# Reading a Nanobody Interface: Changes Against a RES Domain Protein

The target is a bacterial protein containing a RES domain, possibly shown here as a single domain of a longer chain. The binder is a nanobody, a small antibody domain that recognises its target mainly through three loops, CDR1, CDR2 and CDR3. Both chains are numbered sequentially from their first residue. No laboratory binding measurement stands behind this document: structures and outcomes alike are computed.

Target sequence: MIATLPLKSVSGIFFRAVDPLHAAEALSGSRGDGRYSRAGQPTLYLSASLEGVEAALIAHRASDERERVVLRFAVEAVRIADLRDGDTLARVREEAGDPFADWRETAAPPSWSVRDWIEAQGADGLIDPSRKAPGLWHLVLFRWNVPGGPIVRPQ

Starting binder sequence: QVQLVESGGGSVQAGGSLRLSCAASGYTSSIQAYGWFRQAPGKEREGVAALNIAVGRTYYADSVKGRFTVSLDNAKNTVYLQMNSLKPEDTALYYCAAKTEPIMDILDDDNYRYWGQGTQVTVSA

Folding the sequences together gives this model.
């Protein structure tokens, strides 16, 4: 039997900053490129803390300066790859590439291959640690609110 | 900061019942989960029961399922562990723990930040 990627359960309250004019679309997922998604590949990025949301807003201030509201979601997910775990990260780097390489300055960043490989292992998402703020992290969901998938409920 | 104070421990004969209480104070609105843990002499600390407030679910170790019940009184910020049909192997120091962030393995003590001092439960044969 080929060893499978360890997948973990995670649950709790997560946060997302949204444009208040588009708050009703908060669970539609990403539309453009992100670290773990390309355009046309909807992905839900959720911060594990209010501090993480605020840090992300500061980092994006110059290119996306608009008023934001922070929404809260109760999340239950059972098949999540945790990139904070050293053994998981080492396996991912060996099999698919470095998820933490700069993704904004390349045409095909390794993190897109990482997402595709993790998803192919049966994961519904991953945990992405902050490189700039130790202890902060995001939950990145590839699917949600479909049968057998992660449950994400507005609070 | 969150503080936790356990009470309700004591001695009881096998087959008896006890109710443990854990009063939480401080920034209690940020708590997402409570856990009950125990450590018997010569053993590692183990998860017993937990309540995930964020999603409204309870969890129990196999050794206590059907005998122990965890509950929360929100008005008092107090979590309870009702222990019925107690056995000598339930003898241990019982701890209350809490977490203010999303939880992974809810019965794993490594996932909890805040801890009480413990309350002793002794079950005689």
């Amino acid at each position: 039997m080929i060893a499978t990627l360890p997948l973990k359960s995670v649950s709790g309250i997560f946060f997302r900053a949204v444009d208040p004019l588009h708050a009703a679309e908060a669970l539609s997922g990403s539309r453009g490129d992100g670290r773990y998604s390309r355009a046309g590949q909807p992905t839900l990025y959720l911060s594990a803390s209010l501090e993480g949301v605020e840090a992300a807003l500061i980092a994006h201030r110059a290119s996306d300066e608009r008023e934001r509201v922070v929404l809260r979601f109760a999340v239950e997910a059972v098949r999540i790859a945790d990139l904070r775990d050293g053994d998981t990260l080492a396996r991912v780097r060996e099999e698919a590439g470095d998820p933490f390489a700069d993704w904004r300055e390349t045409a095909a960043p390794p993190s897109w291959s990482v997402r595709d490989w993790i998803e192919a292992q049966g994961a519904d998402g991953l945990i992405d640690p902050s490189r700039k703020a130790p202890g902060l992290w995001h939950l990145v969901l590839f699917r949600w609110n479909v049968p057998g998938g992660p449950i994400v409920r507005p609070q | 900061q969150v503080q936790l104070v356990e009470s309700g421990g004591g001695s009881v004969q096998a087959g008896g019942s006890l109710r443990l209480s854990c009063a939480a104070s401080g920034y209690t609105s940020s708590i997402q989960a409570y856990g009950w843990f125990r450590q018997a002499p010569g053993k590692e600390r183990e998860g017993v029961a937990a309540l995930n407030i964020a999603v409204g679910r309870t969890y129990y170790a196999d050794s206590v399922k059907g005998r122990f019940t965890v509950s929360l009184d929100n008005a008092k910020n107090t979590v309870y562990l009702q222990m019925n049909s107690l056995k000598p192997e339930d003898t241990a120091l019982y701890y209350c723990a809490a977490k203010t962030e999303p939880i992974m393995d809810i019965l794993d003590d490594d996932n909890y930040r805040y801890w009480g001092q413990g309350t002793q439960v002794t079950v005689s044969a």

The site centres on the target strand running from K8 to F14, with E76, I127 and W137 nearby. It offers greasy side chains, a strand backbone able to hydrogen-bond, and a negative charge at E76. In the starting model, CDR1 and CDR2 of the binder cover S11, G12, I13 and E76, while CDR3 covers K8, V10, S11, F14, I127 and W137.

Each variant below alters the best design so far. Try to guess each result before reading it.

## 1. A54V and I103Y

Binder residue A54, in CDR2, sits against target G12 and I13. I103, in CDR3, shares a backbone-to-backbone hydrogen bond with target S11. Should the A54V and I103Y variant be considered a downgrade from the best design so far?

Result: Yes, a large downgrade is predicted. The model no longer settles on a dependable placement for either residue. Both new side chains are bulkier, so crowding is a plausible cause, but the two changes are not separated.

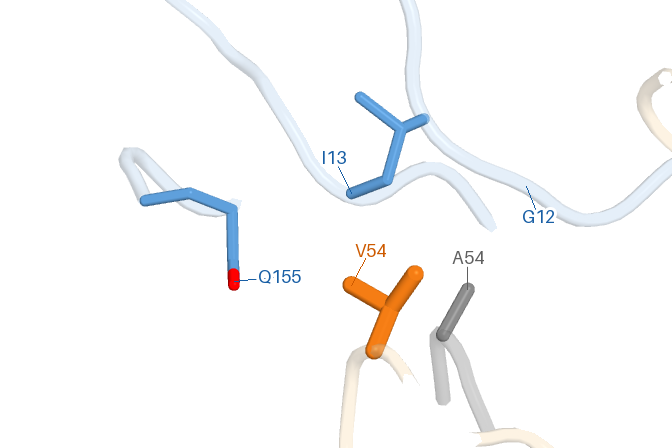
A54V, with the old side chain in gray, the new one in orange and target residues G12, I13 and Q155 in blue. In every panel, a dashed line is a polar contact in that particular model; the text follows the consensus of the predictions, so the two can differ.

## 2. R57K and M104Q

R57, in CDR2, forms a salt bridge with target E76. M104, in CDR3, lies against target K8, V10 and I127. Does changing them to R57K and M104Q weaken the interaction between binder and target?

Result: Yes, the predicted interaction weakens greatly, and the binding pose becomes unreliable. Lysine keeps the positive charge, whereas glutamine brings a polar group to a largely greasy spot. That makes M104Q the likelier problem, though the pair cannot settle it.

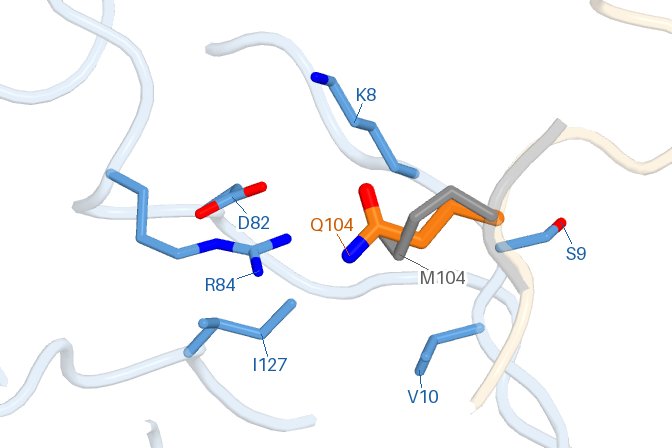
M104Q, shown with target residues K8, S9, V10, D82, R84 and I127.

## 3. Q32F and P102T

The side chain of Q32, in CDR1, hydrogen-bonds to the backbone of target I13 and rests on that residue. P102, in CDR3, fits against target F14 and W137. Were the binder to carry Q32F and P102T, how would it fare relative to the best design so far?

Result: Likely much worse. Neither new residue has a trustworthy modelled position. Phenylalanine cannot replace glutamine's hydrogen bond, which may contribute, but P102T changes at the same time.

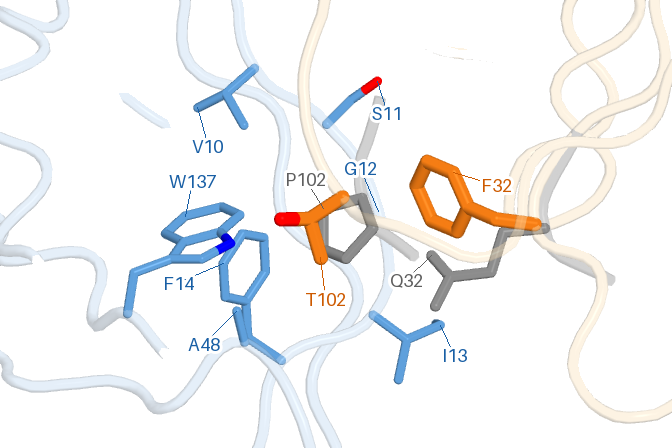
Q32F and P102T, laid onto the earlier design's pose, with target residues V10, S11, G12, I13, F14, A48 and W137.

## 4. N52D

N52, in CDR2, hydrogen-bonds with target S11. Does the N52D variant weaken or strengthen the association of the binder with the target?

Result: It weakens it, by a wide margin in the prediction, and no reliable pose remains. Aspartate is almost the same size as asparagine but negatively charged, so the added charge is the probable culprit.

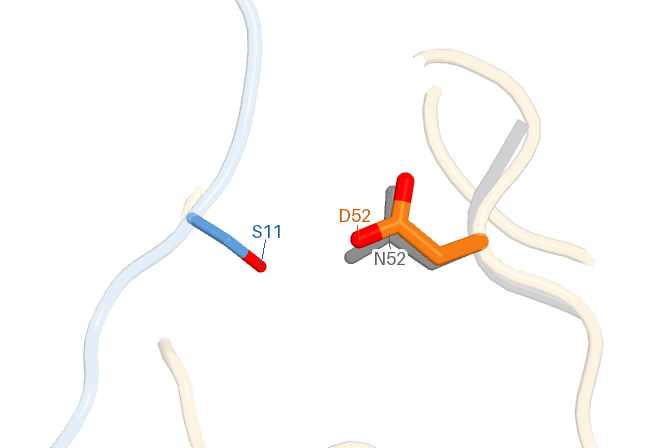
N52D, laid onto the earlier design's pose, with target residue S11.

## 5. P102A

P102 still rests on target F14 and W137, and this time it changes alone. Is the P102A variant a downgrade from the best design so far?

Result: Yes, and a large one by prediction, with the pose again uncertain. Alanine is smaller than proline and probably fills less of the space beside the two target aromatics.

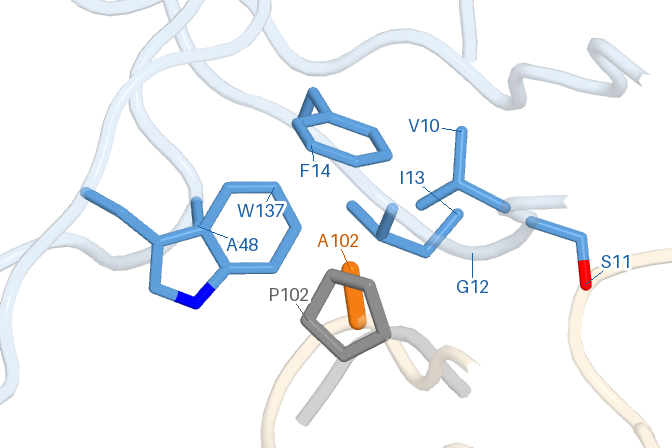
P102A, shown with target residues V10, S11, G12, I13, F14, A48 and W137.

## 6. V55W and D110K

V55, in CDR2, touches target E76. D110, in CDR3, has no steady contact with the target. Does the pairing of V55W and D110K weaken the interaction?

Result: No, the interaction is predicted to tighten, and both changes are carried forward. W55 now covers target A74, V75, E76, I151 and R153, and hydrogen-bonds with S11 and with the backbone of V75. K110 still makes no steady contact. The broad aromatic side chain is the likelier source of the gain, though D110K was not tested apart from it.

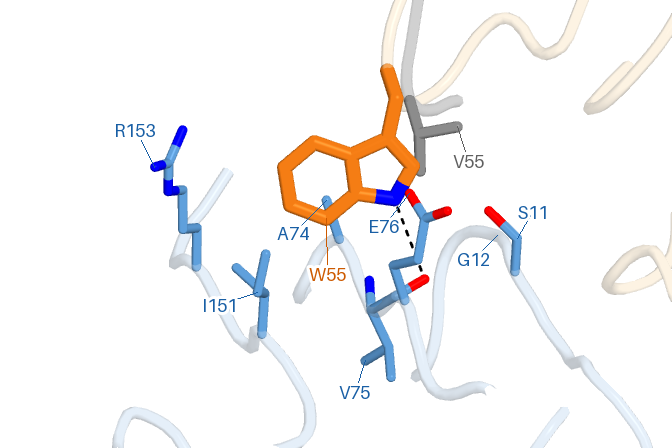
V55W, shown with target residues S11, G12, A74, V75, E76, I151 and R153.

## 7. W55F and M104Y

W55 holds the broad set of contacts just described, and M104 still lies against target K8, V10 and I127. Were the binder to carry W55F and M104Y, how would it compare with the best design so far?

Result: Likely far worse, with no dependable pose for either residue. Phenylalanine stays aromatic but is smaller than tryptophan and cannot form its side-chain hydrogen bonds. That may explain part of the loss; the share due to M104Y is unknown.

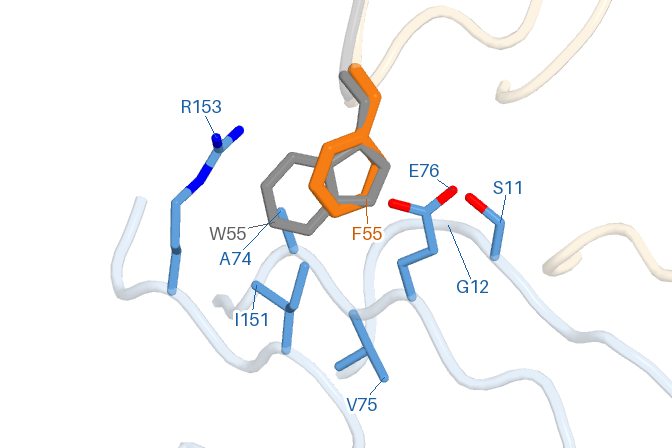
W55F, shown with target residues S11, G12, A74, V75, E76, I151 and R153.

## 8. M104T

M104 now changes alone, giving up its contacts with target K8, V10 and I127 for whatever threonine can offer. Does the M104T variant weaken or strengthen the association?

Result: It weakens it, according to the model. T104 makes only slight contact with target S9, V10, R84 and I127. The backbone of A54 gains a hydrogen bond to target R153, but this does not rescue the design. Threonine is smaller and more polar than methionine, which probably suits this patch less well.

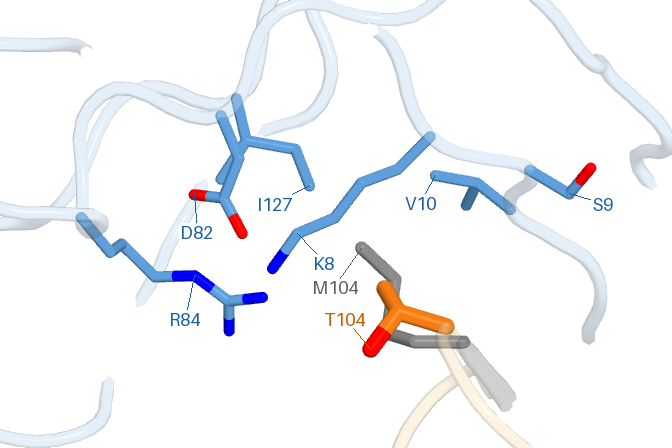
M104T, shown with target residues K8, S9, V10, D82, R84 and I127.

## 9. M104F

The same residue, with the same three target neighbours, is now offered a greasy aromatic ring. Should the M104F variant be considered a downgrade?

Result: No, an upgrade is predicted, and the change is carried forward. F104 keeps K8, V10 and I127 and adds target W137. Its larger greasy surface is the likely reason.

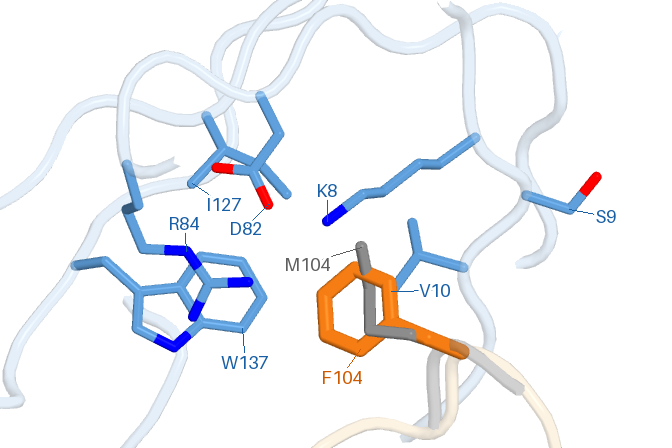
M104F, shown with target residues K8, S9, V10, D82, R84, I127 and W137.

## 10. A54S and I103L

A54 sits against target G12 and I13, and I103 keeps its backbone hydrogen bond with S11. Do A54S and I103L together weaken the interaction?

Result: Yes, severely, by prediction, and the pose is lost. Both replacements are modest in size, and leucine is as greasy as isoleucine. The contacts do not explain so large a drop, or show which change matters more.

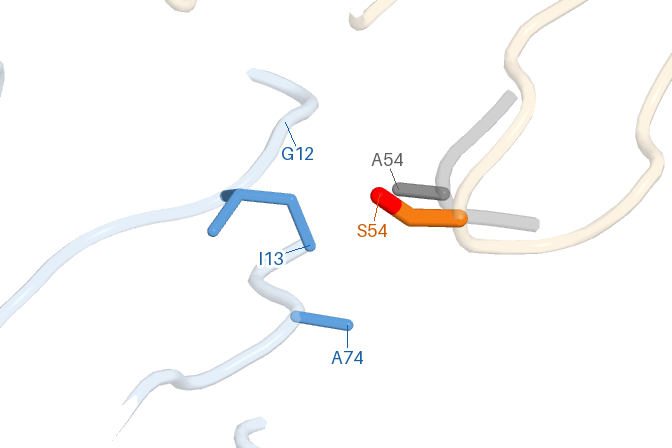
A54S, shown with target residues G12, I13 and A74.

## 11. Q32A and P102L

Q32 hydrogen-bonds to the backbone of target I13, while P102 now touches A48 as well as F14 and W137. Were the binder to carry Q32A and P102L, how would it fare?

Result: Likely much worse than the best design so far, without a reliable pose. Alanine's side chain cannot hydrogen-bond, a plausible part of the loss, but P102L may contribute just as much.

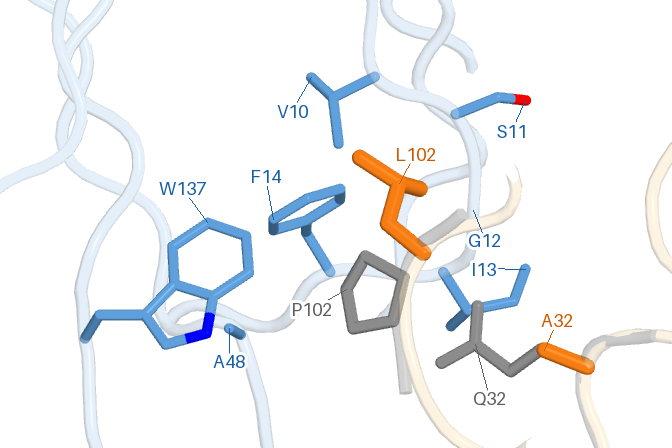
Q32A and P102L, laid onto the earlier design's pose, with target residues V10, S11, G12, I13, F14, A48 and W137.

## 12. N52F and P102T

N52 hydrogen-bonds with target S11, and P102 rests on F14, A48 and W137. Does the N52F and P102T variant weaken or strengthen the association?

Result: It weakens it, with a large predicted loss and no settled pose. Phenylalanine is bulky and its side chain cannot hydrogen-bond, so it is a poor stand-in for asparagine. The effect of P102T remains mixed in.

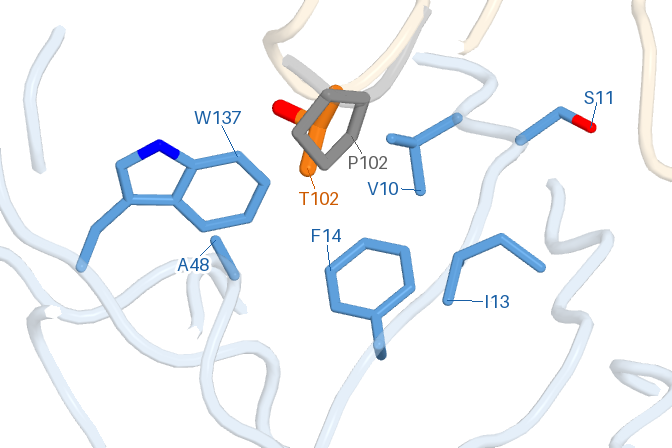
P102T, laid onto the earlier design's pose, with target residues V10, S11, I13, F14, A48 and W137.

## 13. R113N

R113, in CDR3, has no steady contact with the target. Is the R113N variant a downgrade from the best design so far?

Result: Yes, a downgrade is predicted, though not among the largest. N113 also touches nothing steadily, while P102 gains contact with target G12 and I103 with S11. The contacts therefore do not explain the loss.

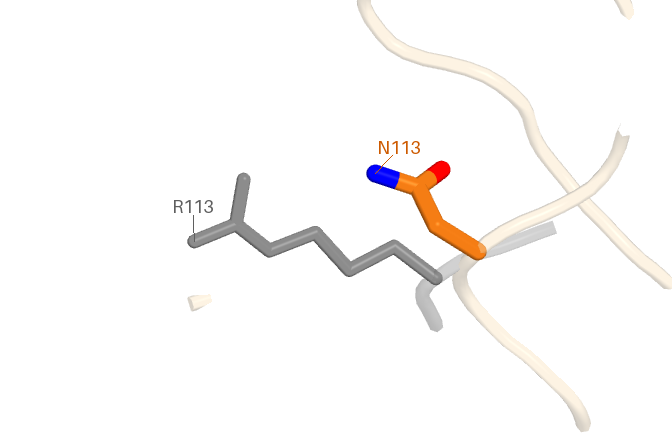
R113N, with no target residue close enough to be drawn.

## 14. P102L and F104T

P102 touches target F14, A48 and W137; F104 covers K8, V10, I127 and W137. Do P102L and F104T weaken the interaction?

Result: Yes, greatly in the prediction, and neither residue keeps a dependable position. Threonine gives up the greasy ring at 104, a likely cost, but the pair does not isolate it.

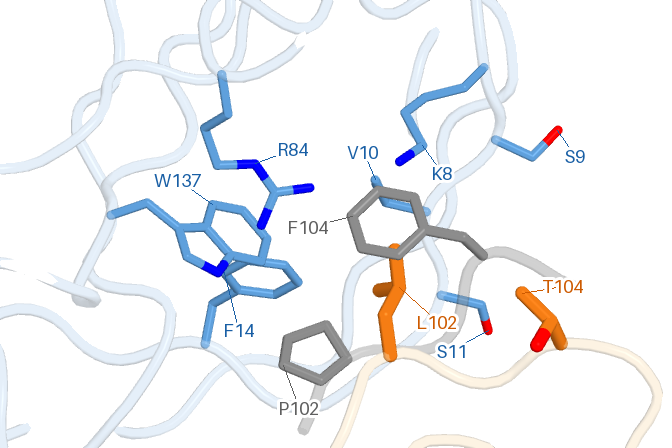
P102L and F104T, shown with target residues K8, S9, V10, S11, F14, R84 and W137.

## 15. I103S and F104T

I103 shares its backbone hydrogen bond with target S11, beside F104 and its greasy contacts. Were the binder to carry I103S and F104T, how would it fare?

Result: Likely far worse. S103 keeps the backbone hydrogen bond, but T104 only grazes target K8, S9, V10, R84 and I127. Elsewhere, A54 loses G12 and W55 loses its hydrogen bond with S11. Two greasy side chains have become small polar ones, which probably costs contact overall.

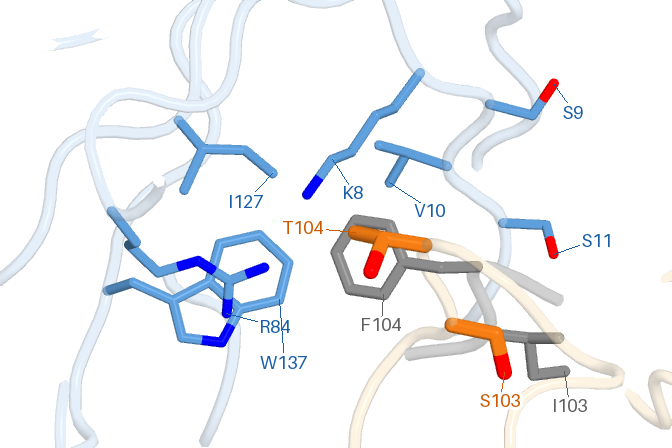
I103S and F104T, shown with target residues K8, S9, V10, S11, R84, I127 and W137.

## 16. W55Y and F104Y

W55 spans target A74, V75, E76, I151 and R153, with hydrogen bonds to S11 and the V75 backbone. F104 covers K8, V10, I127 and W137. Does the W55Y and F104Y variant weaken or strengthen the association?

Result: It weakens it, by a large predicted margin, and the pose is no longer reliable. Tyrosine can hydrogen-bond but is smaller than tryptophan, while at 104 it adds a polar group among greasy neighbours. Either could matter.

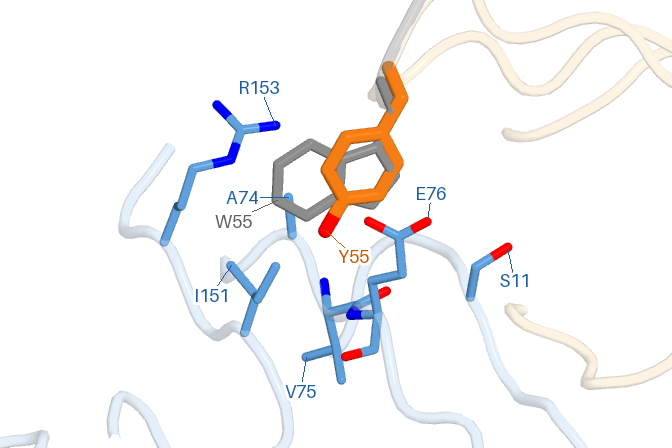
W55Y, shown with target residues S11, A74, V75, E76, I151 and R153.

## 17. R57T and F104G

R57 holds its salt bridge with target E76, and F104 covers K8, V10, I127 and W137. Should the R57T and F104G variant be considered a downgrade?

Result: No, an upgrade is predicted, and both changes are carried forward. T57 has no steady contact and G104 only brushes S9. W55 and I103 lose their hydrogen bonds with S11. In exchange, A54 reaches target A74, E101 hydrogen-bonds with W137, and P102 forms a backbone-to-backbone hydrogen bond with S11. Small, flexible glycine may let CDR3 resettle, though R57T could also contribute.

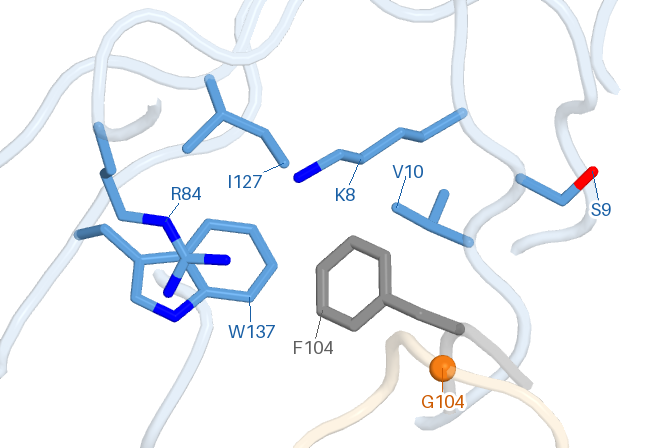
F104G, shown with target residues K8, S9, V10, R84, I127 and W137.

## 18. Y27H and Q32W

Y27, in CDR1, makes slight contact with target L50 and E51. Q32 still hydrogen-bonds to the I13 backbone. Do Y27H and Q32W weaken the interaction?

Result: Yes, markedly, by prediction, and the pose is lost. Tryptophan is much larger than glutamine and may not fit in its place, but Y27H is not ruled out as a cause.

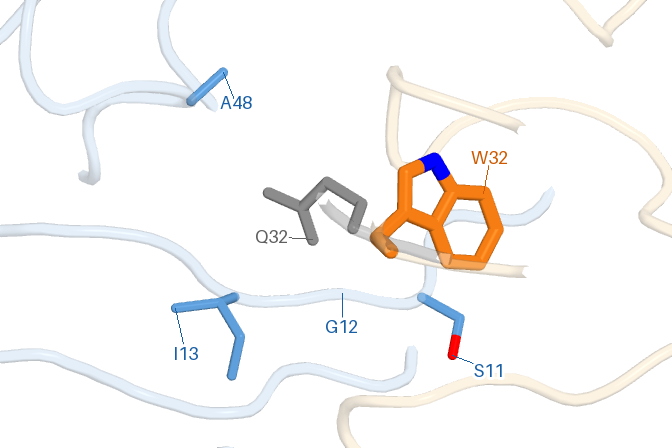
Q32W, shown with target residues S11, G12, I13 and A48.

## The best design overall

The best design is the R57T and F104G variant. Relative to the start it carries V55W, R57T, M104G and D110K, and it is predicted to be far better.

Final binder sequence: QVQLVESGGGSVQAGGSLRLSCAASGYTSSIQAYGWFRQAPGKEREGVAALNIAWGTTYYADSVKGRFTVSLDNAKNTVYLQMNSLKPEDTALYYCAAKTEPIGDILDDKNYRYWGQGTQVTVSA

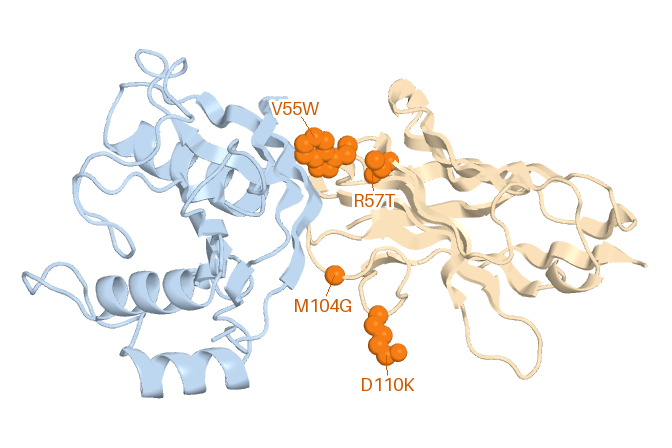
The whole final complex, with the target in pale blue, the binder in pale orange and the side chains that differ from the start as orange spheres.

## What this target wants from a binder

The predictions favor a tryptophan at 55, broad enough to cover target A74, V75, E76, I151 and R153 and able to hydrogen-bond to the V75 backbone. Phenylalanine and tyrosine both accompany large losses there, though each arrived with a change at 104.

They also favor keeping N52, whose hydrogen bond with target S11 survives in the final model. A negative charge there is costly on its own. Proline at 102 fits beside F14 and W137; alanine alone is predicted to do great harm, and threonine and leucine appear only in failing pairs. Glutamine at 32 serves the I13 backbone, and every replacement fails, always with a partner change. Small, greasy alanine at 54 and isoleucine at 103 also look worth keeping, on similarly shared evidence.

Position 104 depends on its surroundings. Phenylalanine beats methionine, and threonine alone is worse, yet glycine succeeds alongside R57T as neighbouring contacts rearrange. The salt bridge from R57 to E76 therefore appears dispensable in that setting. Finally, R113 is best left alone despite having no steady contact: a residue's contacts do not always reveal its predicted worth.